# An antibody interface on the helices of Alba

The binder covered a largely helical surface of the DNA/RNA-binding protein Alba, where exposed hydrophobic side chains lay among serines, charged residues and short stretches of loop. Any effect on binding described here, like every structure, came from computational prediction and was not measured in the laboratory.

Target sequence: MAAKQKGKGSEEKSSSTENMVFVGKKPTMSYVLACVMQLSQGANEVRVVARGRAISKAVDVVEIVRQRFMPDSVKLGEIKIGTEIIGSGDDQRNVSTIEIELKKV

Starting antibody Fv: VH: QVQLVQSGAEVKKPGASVKVSCKAFGYTFTDSFIHWVRQAPGQGLEWVGWIYIEDAITNYAQKFQGRVTMTRDTSISTAYMELSRLRSDDTAVYYCARQTVDELAFDIWGQGTMVTVSS VL: DIQMTQSPSSVSASVGDRVTIACRASESVKTSLNWYQQRPGKAPQLLIYAASNLESGVPSRFSGSGSGTDFTLTINSLQPEDFATYYCQQFSIVVSTFGGGTKLEIK

Structure prediction before any mutation:
Amino acid sequence: MAAKQKGKGSEEKSSSTENMVFVGKKPTMSYVLACVMQLSQGANEVRVVARGRAISKAVDVVEIVRQRFMPDSVKLGEIKIGTEIIGSGDDQRNVSTIEIELKKV
Amino acid sequence: QVQLVQSGAEVKKPGASVKVSCKAFGYTFTDSFIHWVRQAPGQGLEWVGWIYIEDAITNYAQKFQGRVTMTRDTSISTAYMELSRLRSDDTAVYYCARQTVDELAFDIWGQGTMVTVSS
Amino acid sequence: DIQMTQSPSSVSASVGDRVTIACRASESVKTSLNWYQQRPGKAPQLLIYAASNLESGVPSRFSGSGSGTDFTLTINSLQPEDFATYYCQQFSIVVSTFGGGTKLEIK
């Protein structure tokens, strides 16, 4: 299996991941602010991405944006769940994933 | 019990910088934003920007971009605002104010710091 | 940026009077509107948040109403300590904007 790589708590934002927020171990509000700032500065949508234990936090982030910070300005878009394989060789693991789209109205 | 205490008055010349401190008491400093608001003599309130204390993420009003820096030291529960390249129309009382993560308002204010810019 | 317009800029009233102060936003802010009281020489103090919610410890003679673009602060039965300047604030984590203030003076 050659799909090792990625895993990792490195949720990166290259140009190909523009308008994505990768939820990791920072406080929930840090991800909320990342979403709000992008949506307020011209982005029409943001995708909140998480895996494993961070999934619950990703839902919290999305709901705080929708309910507290931008209640009339954004709506919930597509939600995708899936599985990602992390690690290599004998240490491969499956981990659940989520992508939640927030869209400007 | 909950309060913000600011540093004392400052007198500066045009072109200098000023750094105002804001020490928090009686609450969990890292769970909050500190906003800075100024008020020129006889004038209204003008928002300068904020810092989210946990991560030191900042956001500044457009008017102050490039001249203001907001920082904090969590070990002493203190936020700072530094304004550079001062000019006479920066003369104002500078307030710090708390916003908790649960409220979208400024519920606790410091006593204000008078900054006077004159030649 | 959203402009906040307060009216009147000043008002004279007597103890016991009812006073209404208006705040208008240049575009809808929904209920993201706060009111502050500033006594002479003092820092502002929060009175009302989210258009109509009374901050803890604020007397019930203060009330706020409105949504969208038009908001009102009402003070029923003025007391001597209510003579101050009142500011509305549109709150946004991106940009916050204050109204110009309304000075409430004793008649």
């Amino acid at each position: 299996m050659a799909a090792k790589q990625k895993g990792k708590g490195s949720e990166e934002k290259s140009s190909s991941t523009e308008n994505m927020v990768f939820v990791g171990k920072k406080p929930t509000m840090s991800y909320v602010l990342a979403c709000v700032m992008q949506l307020s500065q011209g982005a029409n949508e943001v995708r909140v991405v998480a895996r494993g234990r961070a999934i619950s936090k990703a839902v919290d982030v999305v709901e705080i944006v929708r309910q507290r910070f931008m209640p009339d300005s954004v709506k919930l878009g597509e939600i995708k769940i899936g599985t990602e394989i992390i690690g290599s060789g004998d240490d491969q693991r499956n981990v659940s994933t989520i992508e939640i789209e927030l869209k400007k109205v | 019990q909950v309060q913000l205490v600011q540093s004392g008055a400052e007198v500066k010349k045009p072109g200098a910088s000023v750094k105002v401190s804001c020490k928090a008491f009686g609450y969990t400093f890292t769970d909050s934003f500190i906003h800075w608001v100024r008020q020129a003599p006889g004038q209204g309130l003008e928002w300068v920007g904020w810092i989210y204390i946990e991560d030191a993420i900042t956001n500044y009003a457009q008017k102050f971009q490039g001249r203001v820096t907001m920082t904090r030291d969590t070990s002493i529960s203190t936020a700072y605002m530094e304004l550079s390249r001062l000019r006479s129309d920066d003369t104002a009382v500078y307030y710090c104010a708390r916003q908790t993560v649960d409220e979208l308002a400024f519920d606790i204010w410091g006593q204000g710091t008078m900054v006077t810019v004159s030649s | 940026d959203i402009q906040m317009t307060q009216s009147p800029s000043s008002v004279s009233a007597s103890v016991g009077d009812r006073v209404t102060i208006a705040c208008r936003a240049s575009e809808s802010v929904k209920t993201s509107l706060n009111w502050y009281q500033q006594r002479p020489g003092k820092a502002p103090q929060l009175l009302i948040y989210a258009a109509s919610n009374l901050e803890s410890g604020v007397p019930s003679r203060f009330s706020g109403s409105g949504s969208g673009t038009d908001f009102t602060l009402t003070i029923n039965s003025l007391q001597p300590e209510d003579f101050a300047t009142y500011y509305c604030q549109q709150f946004s984590i991106v940009v916050s904007t204050f109204g110009g203030g309304t000075k409430l003076e004793i008649k």

Residues were numbered sequentially along each chain. Each variant was made from the best design so far, called the template, and compared with it.

## The central helix and its margins

The first variant combined heavy-chain Y to L at position 52 with light-chain V to T at position 94. The tyrosine had rested against Alba's M29 and L33, and the valine against its S40. Predicted affinity fell sharply. The model could not place the antibody reliably, leaving the loss of a broad aromatic surface as only one possible cause.

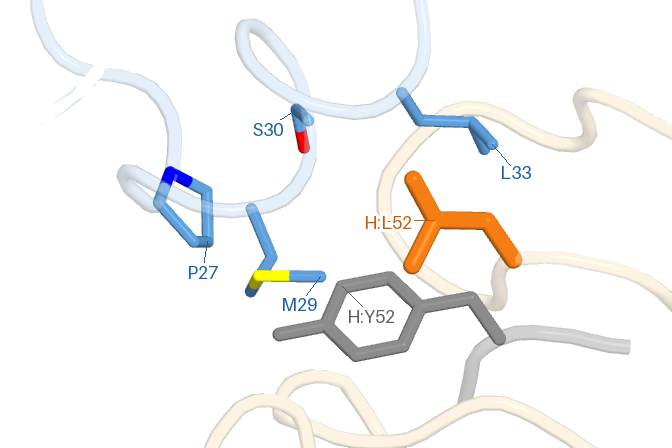
Heavy-chain Y to L at position 52, with the old side chain gray, the new one orange and Alba's P27, M29, S30 and L33 blue. In every panel, a dashed line is a polar contact in that particular model; a bond that most other predictions lack is treated as absent in the text.

Heavy-chain D to N at position 55 was paired with light-chain K to N at position 30. The aspartate had hydrogen-bonded to Alba's S30, while the lysine had touched its D72. This variant was expected to be a much weaker binder. Both swaps removed a charge, but without a dependable structure neither could be singled out.

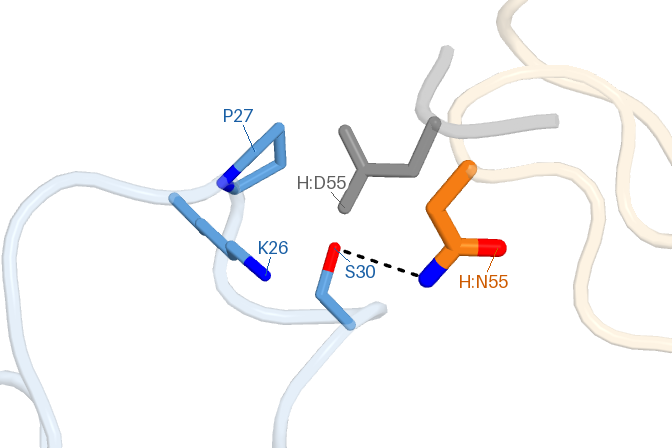
Heavy-chain D to N at position 55, near Alba's K26, P27 and S30.

Light-chain K to R at position 30 changed only the lysine beside Alba's D72. Predicted affinity held about level, and the template was retained. The arginine formed a salt bridge with D72, and heavy-chain I57 reached Alba's L33, yet these added contacts brought no evident benefit.

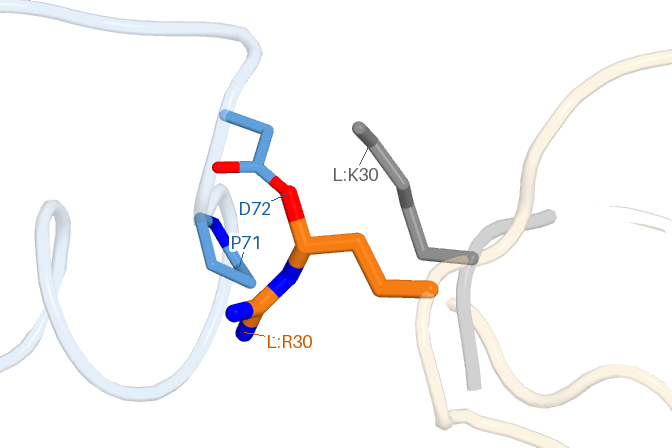
Light-chain K to R at position 30, beside Alba's P71 and D72.

Heavy-chain V to F at position 101 came with light-chain I to L at position 93. The valine had contacted Alba's M29, and the isoleucine its V36 and F69. By the model, binding became less likely. No trustworthy pose emerged, although with both positions still hydrophobic, a mismatch of size or shape was plausible.

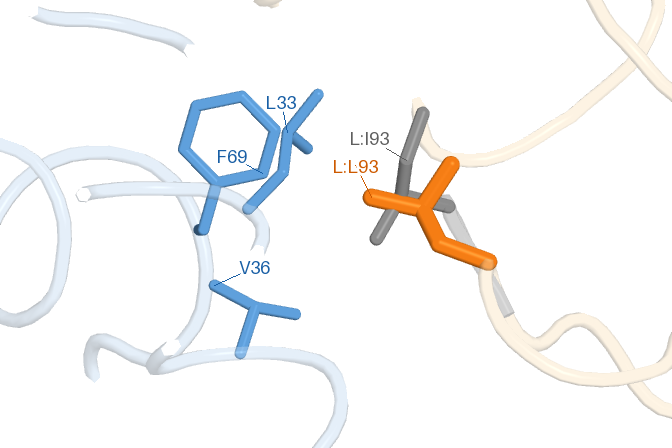
Light-chain I to L at position 93, near Alba's L33, V36 and F69.

Another variant carried heavy-chain D to Y at position 55 and light-chain V to H at position 94, replacing the partners of Alba's S30 and S40, respectively. Predicted affinity dropped steeply. The new contacts were uncertain, but either ring might have crowded a site that had held a small side chain.

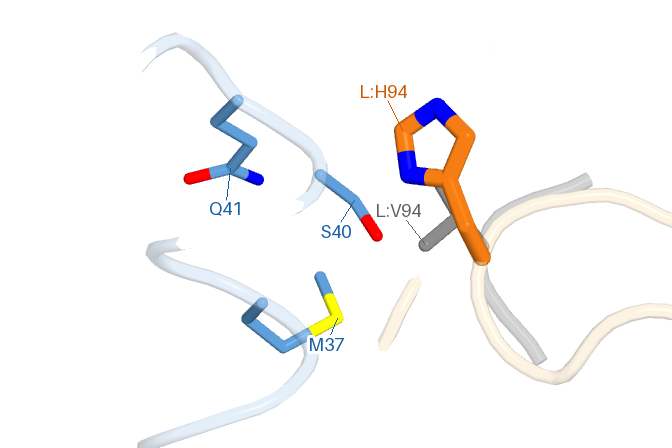
Light-chain V to H at position 94, overlaid on the template's pose near Alba's M37, S40 and Q41.

## CDR-H2 against M29, S30 and L33

Heavy-chain Y to Q at position 52 replaced only the ring lying on Alba's M29 and L33. The variant was far less likely to bind, by the model, and its placement was unresolved. Flexible, polar glutamine probably could not cover these hydrophobic residues as a flat ring did, a reading consistent with the earlier leucine variant.

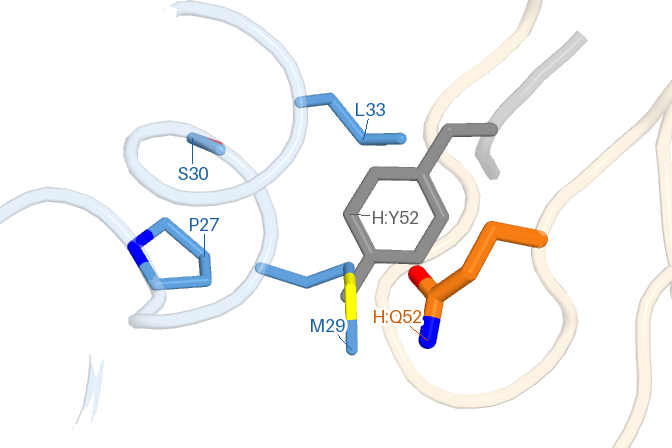
Heavy-chain Y to Q at position 52, facing Alba's M29, S30 and L33.

Heavy-chain D to Y at position 55 was then combined with N to T at position 59 in the same loop. The original residues had met Alba's S30 and M37, respectively. A much weaker binder was predicted, with no reliable geometry. Loss of the aspartate's hydrogen bond was again a candidate cause, though the threonine may have contributed.

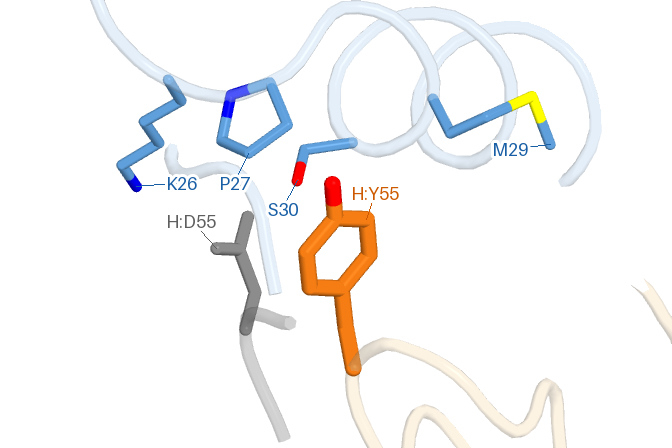
Heavy-chain D to Y at position 55, near Alba's K26, P27, M29 and S30.

Two heavy-chain swaps, Y to F at position 52 and E to A at position 54, altered the ring on Alba's M29 and L33 and the glutamate against its P27. Predicted affinity rose, and this variant became the template. Phenylalanine kept both hydrophobic contacts, whereas alanine only grazed P27. Shedding polar groups beside a nonpolar surface may have helped, but the two effects were not separated.

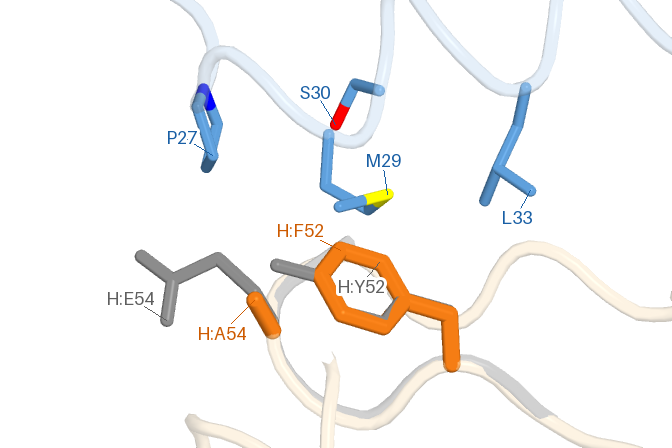
Heavy-chain Y to F at position 52 and E to A at position 54, against Alba's P27, M29 and L33.

Heavy-chain W to S at position 50 and D to N at position 55 replaced a tryptophan on Alba's L33 and the aspartate bonded to its S30. The model judged binding much less likely and offered no firm pose. Serine would cover little of the tryptophan's area, and asparagine lacks aspartate's charge, so either could have been costly.

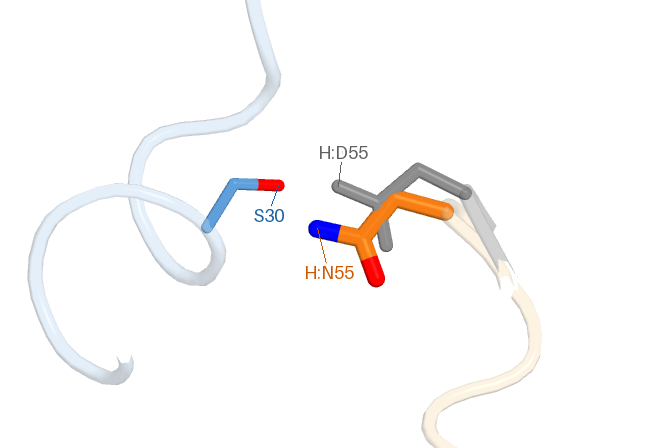
Heavy-chain D to N at position 55, overlaid on the template's pose beside Alba's S30.

Heavy-chain D to H at position 55 changed the partner of Alba's S30 on its own. Predicted affinity fell greatly. Although the new contacts could not be established, this single swap suggested that the site needed a short, negatively charged hydrogen-bond acceptor.

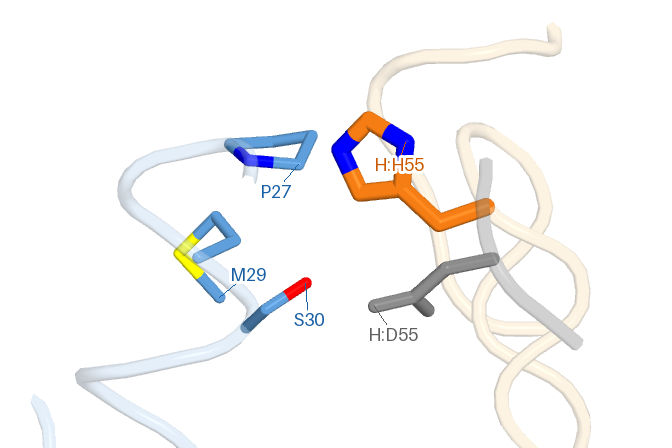
Heavy-chain D to H at position 55, near Alba's P27, M29 and S30.

## Heavy-chain and light-chain loops from S30 to D72

Heavy-chain F to Y at position 52 accompanied heavy-chain D to T at position 102. The phenylalanine had covered Alba's M29 and L33, and the aspartate had held its R68 through a salt bridge and a backbone hydrogen bond. Expected binding was essentially unchanged, so the template stayed. Tyrosine preserved the ring contacts, threonine scarcely reached R68, and heavy-chain L104 lost contact with Alba's F69. Those peripheral interactions appeared dispensable here.

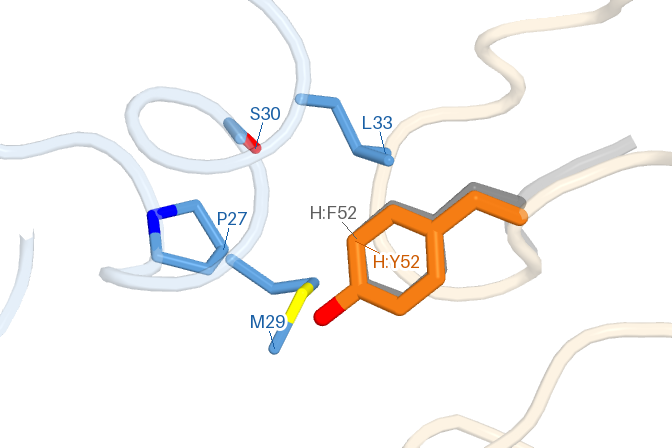
Heavy-chain F to Y at position 52, against Alba's M29, S30 and L33.

Heavy-chain D to A at position 55 and I to R at position 57 exchanged two neighbors of Alba's S30, one hydrogen-bonded and one nestled against it. The result was expected to be a far weaker binder, and its orientation was uncertain. Alanine's side chain could not supply the bond, while the long, charged arginine may have fitted poorly.

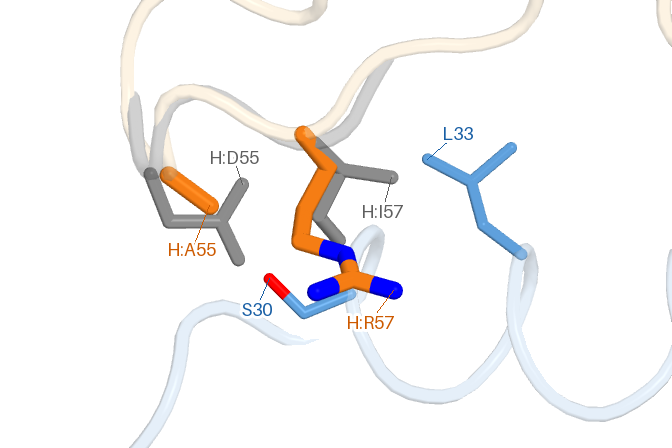
Heavy-chain D to A at position 55 and I to R at position 57, overlaid on the template's pose near Alba's S30 and L33.

Heavy-chain V to Y at position 101 was joined by light-chain I to K at position 93. The valine had touched Alba's M29 and made a backbone hydrogen bond to its R68, while the isoleucine had leaned on its F69. Predicted affinity fell. The antibody shifted, with tyrosine keeping M29 but losing the R68 bond, and lysine bonding to F69 backbone to backbone. Heavy-chain L104 met R68, and light-chain V94 moved from Alba's S40 to V36. The longer side chains may have forced a less favorable fit.

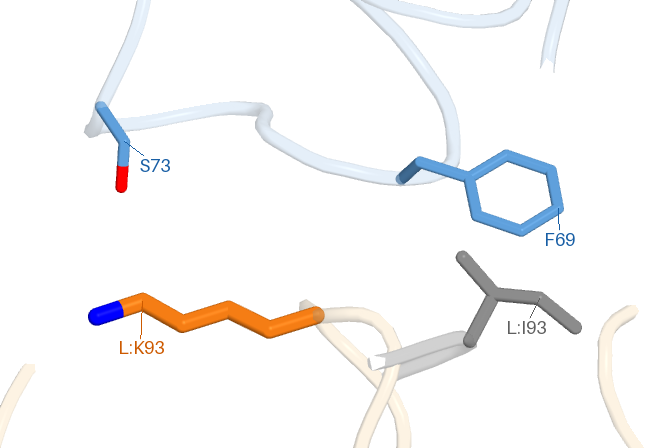
Light-chain I to K at position 93 near Alba's F69 and S73, with the template overlaid on the new pose.

Heavy-chain A to H at position 105 was tried with light-chain K to R at position 30. The alanine had made no consistent contact with Alba, and the lysine had lain against its D72. A stronger binder was predicted, and both swaps entered the template. Arginine touched Alba's P71 and formed a salt bridge with D72, histidine found no stable partner on the target, and heavy-chain V101 left Alba's M29. Since the arginine alone had earlier made little difference, the contacts did not readily explain the gain.

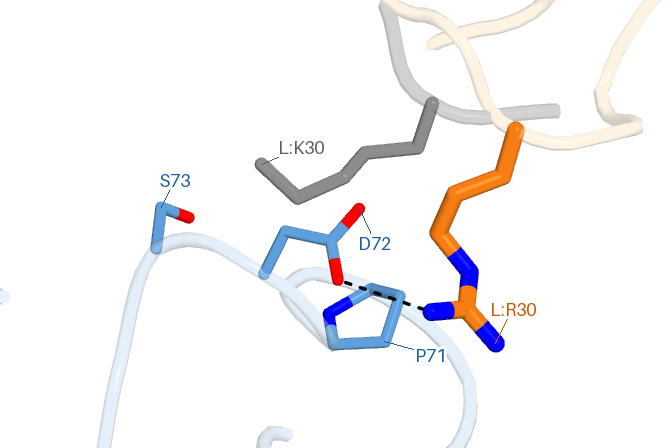
Light-chain K to R at position 30, beside Alba's P71, D72 and S73.

Heavy-chain L to D at position 104 replaced a leucine that only brushed Alba's R68 and F69. Predicted affinity rose substantially, making this variant the template. The aspartate formed a salt bridge with R68, which gained backbone hydrogen bonds with heavy-chain V101 and E103 while losing one with D102. A complementary charge in place of an underused hydrophobic group probably helped CDR-H3 settle around the arginine.

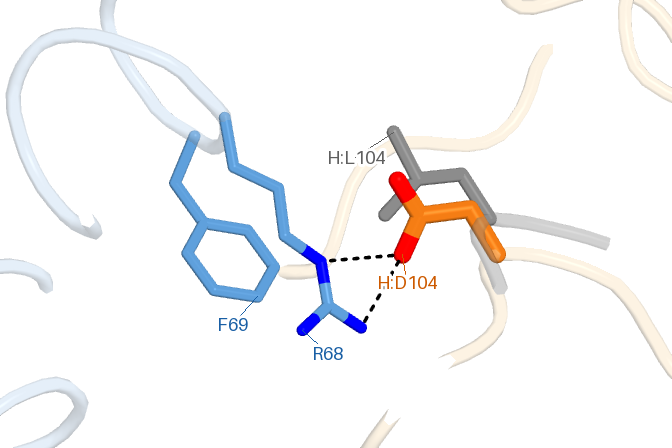
Heavy-chain L to D at position 104, beside Alba's R68 and F69.

Heavy-chain F to Y at position 52 and D to T at position 102 were applied to this template, in which the ring contacted Alba's M29, S30 and L33 and the aspartate hardly met its R68. By the model, binding was about as likely as before, and neither swap was kept. Both new residues reproduced the old contacts, suggesting room for the tyrosine hydroxyl and little need for this particular charge.

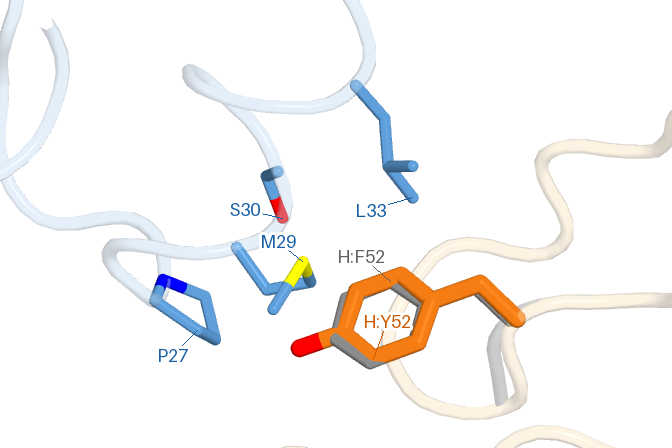
Heavy-chain F to Y at position 52, near Alba's P27, M29, S30 and L33.

Heavy-chain W to V at position 50 and light-chain V to N at position 94 changed residues resting on Alba's L33 and S40, respectively. Predicted affinity fell sharply. Asparagine hydrogen-bonded to S40, but the new valine made no lasting target contact, and heavy-chain F33 also lost L33. Light-chain I93 gained contacts with Alba's L33 and V36. Reduced aromatic cover over L33 was a likely cause, although the swaps were not isolated.

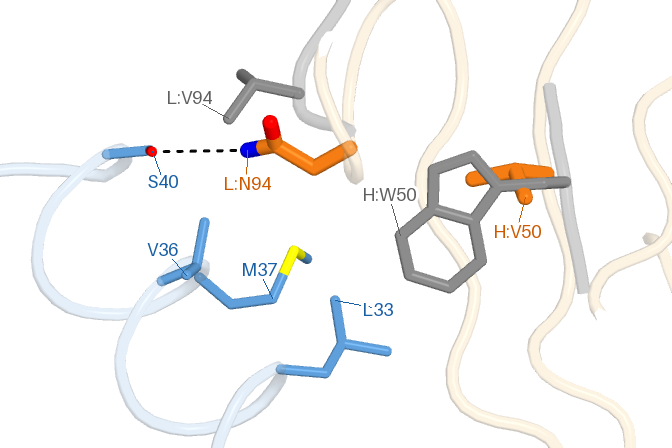
Heavy-chain W to V at position 50 and light-chain V to N at position 94, along Alba's L33, V36, M37 and S40.

## The interface as a whole

The best design carried heavy-chain F52, A54, D104 and H105 together with light-chain R30. Its interface was modelled with confidence, and it was expected to be a far stronger binder than the starting antibody.

Final sequence: VH: QVQLVQSGAEVKKPGASVKVSCKAFGYTFTDSFIHWVRQAPGQGLEWVGWIFIADAITNYAQKFQGRVTMTRDTSISTAYMELSRLRSDDTAVYYCARQTVDEDHFDIWGQGTMVTVSS VL: DIQMTQSPSSVSASVGDRVTIACRASESVRTSLNWYQQRPGKAPQLLIYAASNLESGVPSRFSGSGSGTDFTLTINSLQPEDFATYYCQQFSIVVSTFGGGTKLEIK

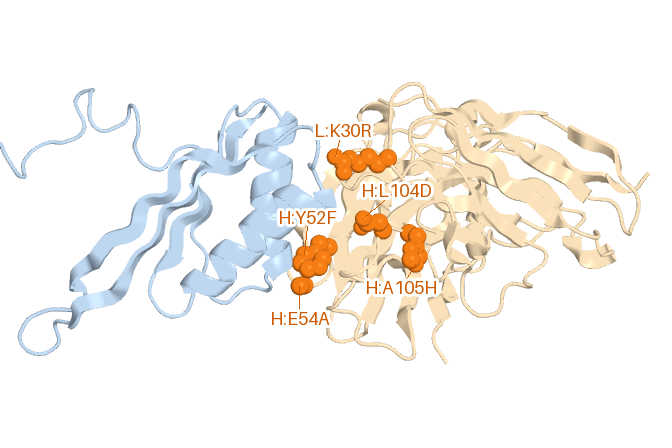
The final complex, with Alba pale blue, the antibody pale orange and side chains that differ from the start as orange spheres.

The predictions favored aromatic cover over Alba's M29 and L33, supplied by heavy-chain F33, W50 and either F or Y at position 52. They also favored heavy-chain aspartates at position 55, hydrogen-bonded to Alba's S30, and position 104, paired with its R68. Light-chain I93 and V94 provided compact hydrophobic contacts with Alba's F69 and S40, and light-chain R30 complemented its D72. That arginine, like heavy-chain A54 and H105, was favored only as part of a pair.

Changes to avoid, by the model, were replacing heavy-chain D55 and removing the ring at heavy-chain position 52. Paired swaps also argued, less directly, against shrinking heavy-chain W50, enlarging heavy-chain V101 or replacing light-chain I93 and V94.